Researcher: Which surface does this minibinder cover on its target, a CBS domain-containing protein from an unclassified Bacteriovorax?

Target sequence: MTELVELLEYTISELGANKPKLVLQTDKVSKALNLMRENGATSCLVVNEDASLAGIITERDIIQNITGHDELLNDPIEKHMTKDPQTVKANDSVIIALSLMSRGKFRNLPVIDMEGKATGVINMSDVMLFFTNHLRDD

Starting binder, 67 residues: SREAENIRRFFALMRLRIRDFRTGRSKEVDLRGLLDRFKALMPDSAGFAALEEIADAIERLLEARRQ

Modelled complex:
């Protein structure tokens, strides 16, 4: 039986990050929106050509900034993305992700490797399911 | 960090309340109320947004399994 407190010490790798939806800074905002819709994702990670992380654009960003301004869908993503977002690594513990999400009120955290390359994304729903699934199986 | 310590402490409190509910020592589980009281004892501005969502989700799961 895995206890709730023990689950906090699991790694991001053990939780299981989602495969990220990747866009470039010069892609249009509409591309990010389409990728989110097609995949049921709440964010896209914005990367450089070498796959290093440049930012994140979220469903909330689009709703807050683009609703009622359809012309902005043709803007480059870099104009609307969050630059230099808080990140985690695969070996970070779940408690680190929770601390960042609570402190910054972020719902989406990029996962990066030691070179800064985007390897995954976790969101608040993934974390909630991680805890509730363990309790359900208990 | 301070946020991490608060998270550990709240999770330890939740574990006890969940155990009491599962063993029948308590007929109710109110994890959101527990969080509200926990926040009142910790007046700094440490973020609790993720804890609110987790407490709500676990409480709903426990209520559903009782039915």
């Amino acid at each position: 039986m895995t206890e709730l407190v023990e689950l906090l010490e699991y790694t991001i790798s053990e939780l299981g990050a989602n495969k990220p939806k990747l866009v470039l800074q010069t892609d249009k905002v509409s591309k990010a929106l389409n990728l989110m819709r097609e995949n049921g994702a709440t964010s896209c990670l914005v990367v450089n050509e070498d796959a290093s992380l440049a930012g994140i654009i979220t469903e909330r960003d689009i709703i807050q900034n683009i609703t009622g301004h359809d012309e902005l869908l043709n803007d480059p993503i870099e104009k609307h993305m969050t630059k230099d977002p808080q990140t985690v690594k695969a070996n970070d513990s779940v408690i680190i992700a929770l601390s960042l999400m609570s402190r910054g009120k972020f719902r989406n955290l990029p996962v990066i490797d030691m070179e800064g390359k985007a390897t995954g994304v976790i969101n608040m729903s993934d974390v909630m399911l991680f805890f509730t699934n363990h309790l359900r199986d208990d | 960090s301070r946020e991490a310590e608060n998270i550990r402490r709240f999770f330890a409190l939740m574990r006890l309340r969940i155990r009491d509910f599962r063993t029948g020592r308590s007929k109710e589980v109110d994890l959101r109320g527990l969080l509200d009281r926990f926040k009142a004892l910790m007046p700094d501005s440490a973020g609790f947004a993720a804890l609110e969502e987790i407490a709500d989700a676990i409480e709903r799961l426990l209520e559903a399994r009782r039915q």

Modeller: A mostly helical patch, where the target's hydrophobic L4, L8, I95, L98, M124, F131 and L135 lie alongside its charged E3, E9, R103, R107 and D138. The binder covers it with helices 1 and 3. All structures and binding effects here are computed estimates that only experiments could confirm.

Researcher: How does the first step, I7L with I54G, stack up against the starting design?

Modeller: Far behind in predicted binding. Binder I7 in helix 1 rests against target L8, I95, L98 and S99, and binder I54 in helix 3 against target L98, M124 and F131. The variant has no reliable placement. Glycine removes a hydrophobic side chain and can loosen a helix, but either mutation could be responsible.

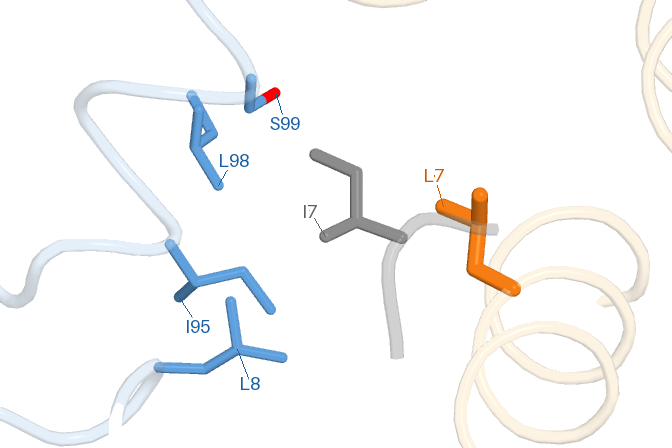
I7L is overlaid on the earlier pose, with the old side chain gray, the new one orange, and target L8, I95, L98 and S99 blue. Only one of the repeated predictions is pictured each time, with dashes for its possible hydrogen bonds; only those that persist from model to model count as bonds in the text.

Researcher: True or false: F11Y with I18L strengthens binding.

Modeller: False; predicted binding gets much weaker. In helix 1, F11 nestles among target L4, L8, L98 and F131, while binder I18 only grazes target L4. No convincing complex emerges. Burying tyrosine's hydroxyl may be costly, though its effect isn't isolated.

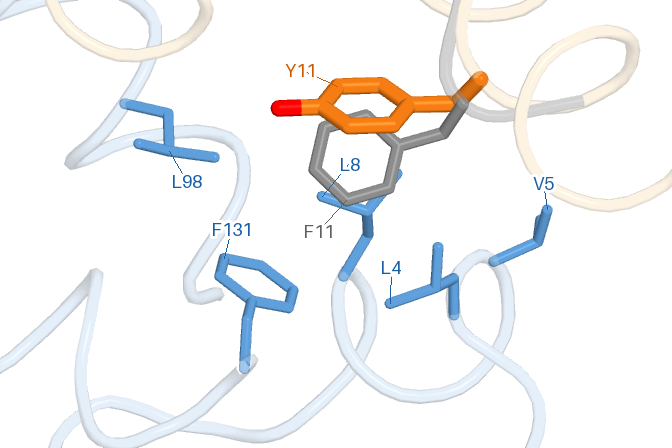
F11Y is overlaid on the earlier pose among target L4, V5, L8, L98 and F131.

Researcher: Would R15S with V29P leave binding unaffected?

Modeller: No, binding is predicted to rise, making this the current lead. In helix 1, R15 lies against target E3, whereas serine hydrogen-bonds to the backbone of target V5. Binder F11 gains target V5, binder L51 gains target L98, and binder R19 forms a salt bridge with target E3. The smaller residue may let the helix settle closer. Binder loop position 29 makes no lasting contact either way, but proline could contribute indirectly.

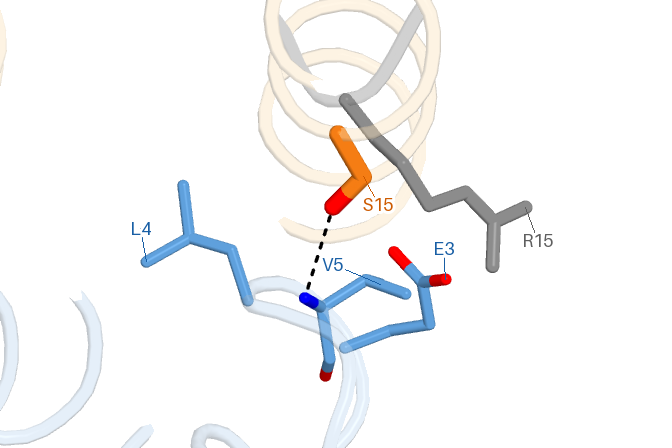
R15S is shown beside target E3, L4 and V5.

Researcher: In your opinion, does I54Y push affinity up or down?

Modeller: Sharply down, in the prediction. The isoleucine fits against target L98, M124 and F131, while tyrosine leaves the binder's position uncertain. Its large ring and polar tip probably suit that hydrophobic space poorly.

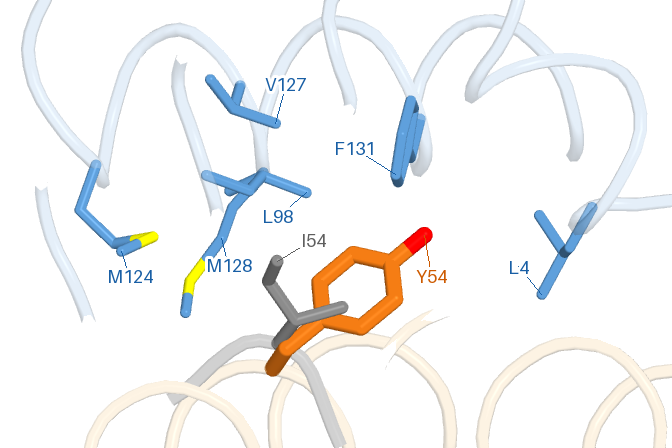
I54Y is shown among target L98, M124, M128 and F131.

Researcher: Is binding better after S15Y, or not?

Modeller: Not. It's predicted to be worse. Tyrosine leans on target M1 and E3 and gives up serine's hydrogen bond to the target V5 backbone. Despite some new packing nearby, binder R19 and R22 lose their salt bridges to target E3 and D138, respectively. The ring seems to displace more useful polar contacts.

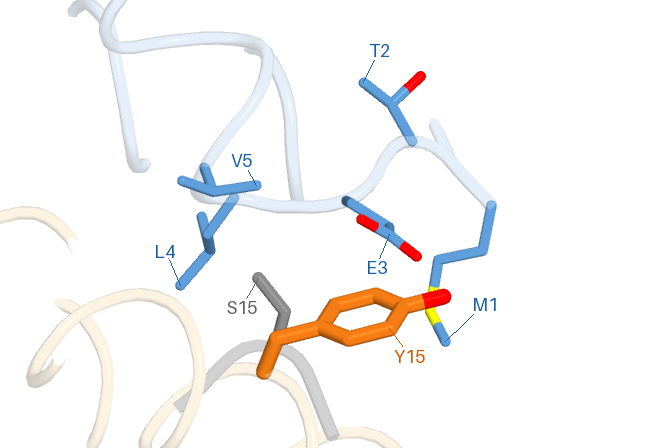
S15Y is shown with target M1, E3 and V5.

Researcher: Evaluate E3R with S15T against the current lead.

Modeller: It is expected to underperform badly, with no dependable bound arrangement. In the lead, binder E3 in helix 1 hydrogen-bonds to target S99 and pairs with target R103, which an arginine could repel. Threonine's extra methyl might also crowd the bond to the target V5 backbone. This step can't separate the two.

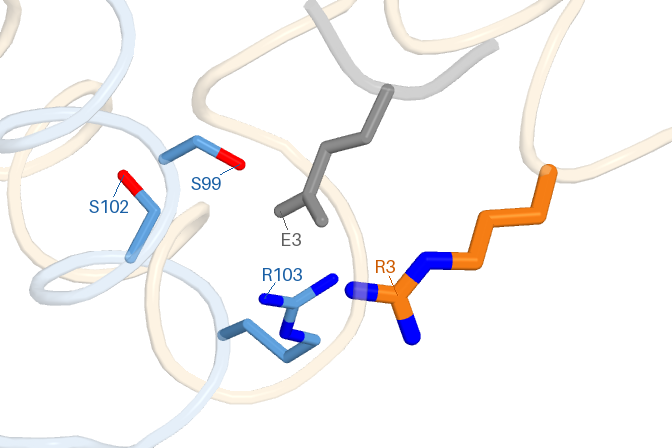
Binder E3R is overlaid on the earlier pose near target S99, S102 and R103.

Researcher: How does A4E stack up on binding?

Modeller: Ahead in the prediction, so it joins the current lead. Both alanine and glutamate touch target I95 from helix 1. Meanwhile, binder E3 loses its bonds to target S99 and R103, and binder A50 loses target M101. The contacts don't explain this gain.

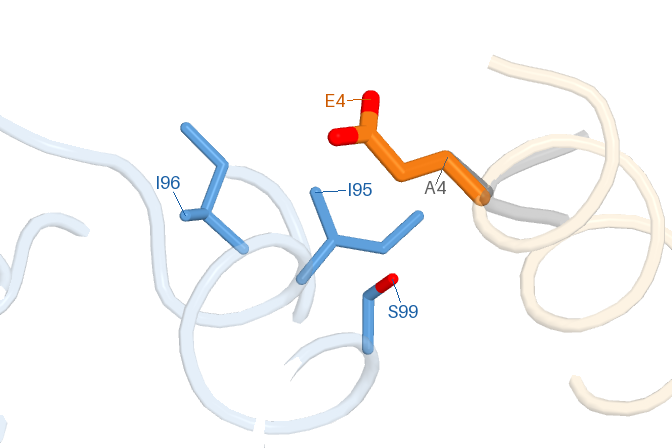
A4E is shown beside target I95, I96 and S99.

Researcher: True or false: R8K with A49M strengthens binding.

Modeller: False; modelled binding is essentially unchanged, and the lead stays. In helix 1, lysine keeps R8's contact with target I95 but drops its salt bridge to target E9. In helix 3, A49 only brushes target S102, whereas methionine reaches target M101, K105 and M124. Binder E3 also recovers its bonds. Gains and losses may cancel.

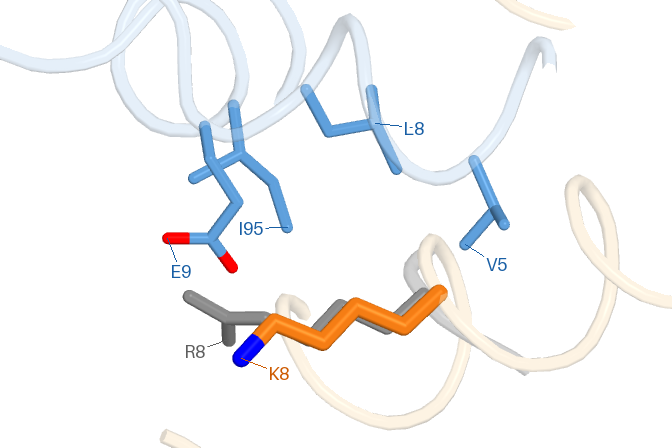
R8K is shown with target V5, L8, E9 and I95.

Researcher: Is it true that F11K with F48Y would leave binding unaffected?

Modeller: No, predicted binding drops steeply, with no trustworthy pose. Binder F48 in helix 3 hardly meets target S102, but binder F11 sits among target L4, V5, L8, L98 and F131. A charge in that oily pocket is the likelier cause, though F48Y may contribute.

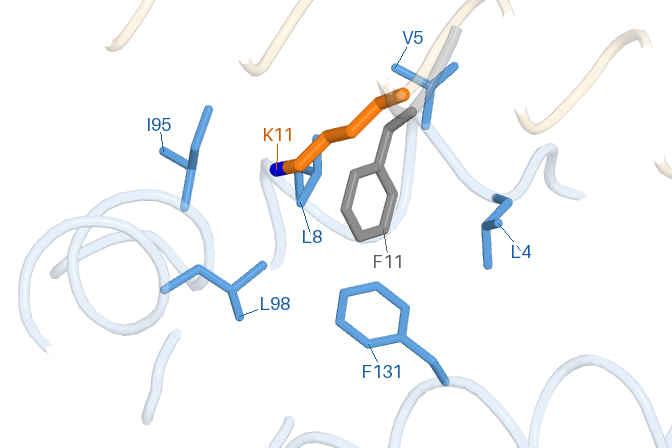
F11K is overlaid on the earlier pose among target L4, V5, L8, L98 and F131.

Researcher: Which way would you say I18M pushes affinity?

Modeller: Neither direction, by the prediction, so it isn't kept. Like isoleucine, methionine only skims target L4. Binder R22 trades its bonds with target L135 and D138 for a salt bridge to target E3, and binder E3 regains target R103, apparently without net benefit.

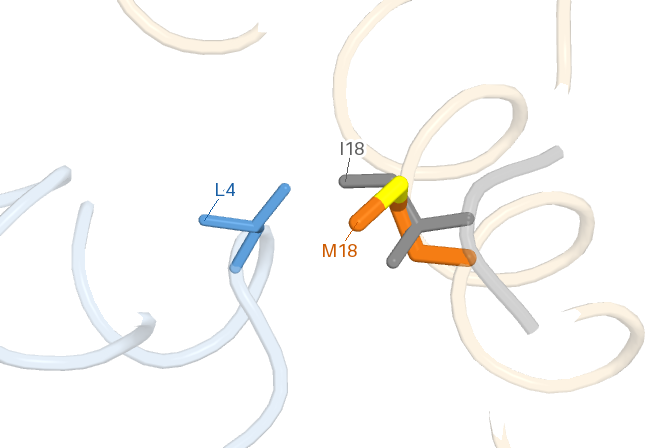
I18M is shown beside target L4.

Researcher: Is binding better after S15R, or not?

Modeller: Not. It's predicted to be far worse. Serine's hydroxyl, which can bond to the target V5 backbone, is gone, and the binder finds no clear placement. Crowding is plausible, yet the starting design accommodates R15. The binder now carries E4 and P29, so context may matter; the contacts don't explain so large a drop.

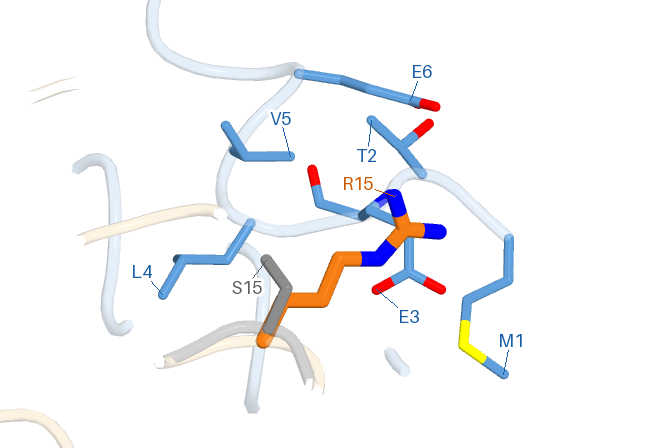
S15R is overlaid on the earlier pose along target M1 through E6.

Researcher: Evaluate I7L with L61M against the current lead.

Modeller: It probably underperforms, going by the prediction. Binder L7 keeps target I95, L98 and S99 but misses target L8. In helix 3, L61 touches target T132, L135 and R136, of which methionine retains only L135. Binder R65 also loses its hydrogen bond to that residue's backbone. Both replacements are hydrophobic, so shape may matter at either site.

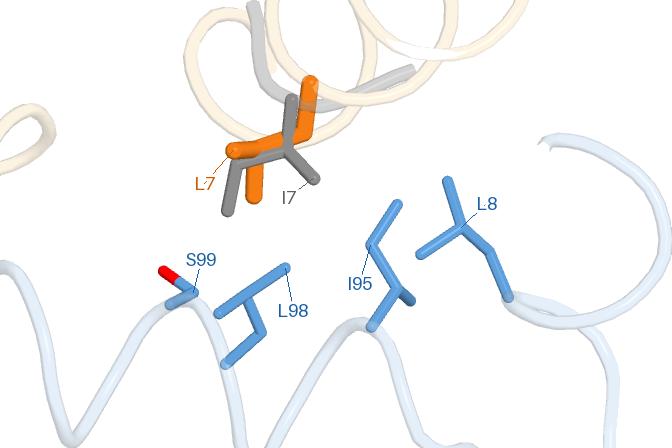
I7L is shown with target L8, I95, L98 and S99.

Researcher: How does E4F with R8A stack up?

Modeller: Far behind in computed binding, with no credible docking. Binder E4 and R8 both touch target I95, and R8 pairs with target E9. Alanine cannot make that salt bridge, and phenylalanine may be too bulky, but neither is tested alone.

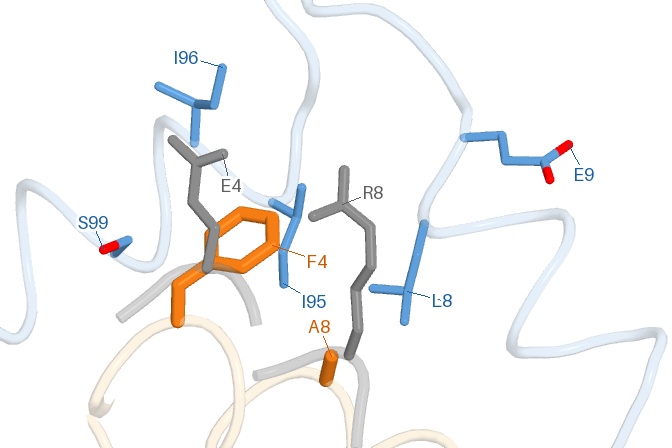
R8A and E4F are shown near target L8, E9, I95, I96 and S99.

Researcher: True or false: F11D strengthens binding.

Modeller: False; predicted binding is far weaker, and the pose is unresolved. Aspartate replaces the ring lying among target L4, V5, L8, L98 and F131 with a short, charged group. That likely both empties the pocket and strips water from a charge.

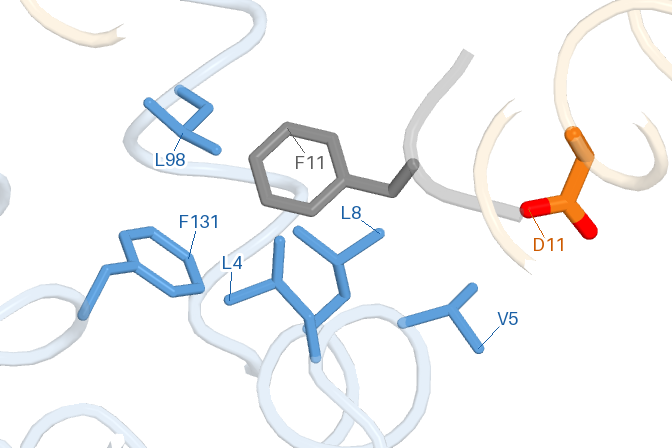
F11D is overlaid on the earlier pose among target L4, V5, L8, L98 and F131.

Researcher: Would I18W leave binding unaffected?

Modeller: No, binding is expected to rise, and this becomes the current lead. Where isoleucine scarcely reaches target L4, tryptophan lies against target L135. Its broad ring may span a gap that isoleucine and methionine leave open. Binder S1 and E3 gain bonds to target S99 and R103, respectively, although some contacts go, including binder F11's with target L98 and binder I7's with target S99.

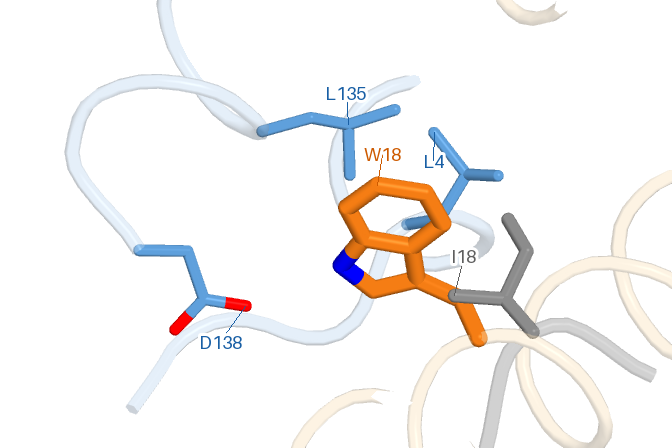
I18W is shown with target L4, L135 and D138.

Researcher: In your view, does I7A push affinity up or down?

Modeller: A long way down, as modelled. Binder I7 touches target L8, I95 and L98, while alanine reaches only I95. That probably leaves a cavity, which new contacts from binder A50 and I54 to target M124 don't offset. The lead stays.

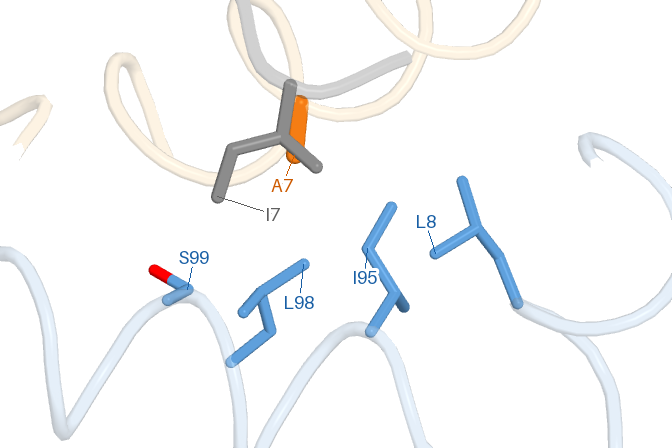
I7A is shown with target L8, I95, L98 and S99.

Researcher: Which design comes out best overall?

Modeller: The one carrying A4E, R15S, I18W and V29P, predicted to bind far better than the start, with a confidently modelled interface.

Its sequence: SREEENIRRFFALMSLRWRDFRTGRSKEPDLRGLLDRFKALMPDSAGFAALEEIADAIERLLEARRQ

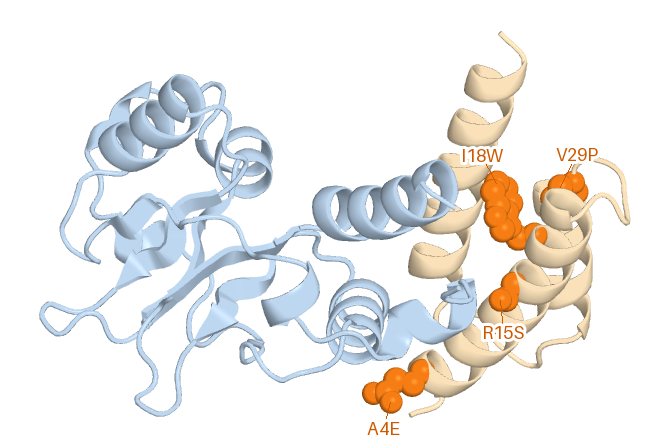
The whole final complex shows the target in pale blue and the binder in pale orange, with side chains that differ from the start as orange spheres.

Researcher: What does this target want from a binder?

Modeller: The predictions favor a closely fitted hydrophobic center: binder I7 against target L8, I95 and L98, binder F11 against target L4, V5, L8 and F131, and binder I54 against target M128 and F131. A large aromatic at binder position 18 joins I58 and L61 around target L135.

Around that center, they favor a small hydrogen-bonding serine at binder position 15, next to the target's backbone, and glutamate at binder position 4, for unclear reasons. Complementary charges complete the interface, with binder E3, R8, R19, R22 and E53 pairing with target R103, E9, E3, D138 and R107, respectively.

On the binder, they argue against shrinking I7, putting a charge at 11, tyrosine at 54 and bulky residues at 15. Reversing the charge at 3, removing the arginine at 8 or placing glycine at 54 also looks risky, though that evidence comes only from paired mutations.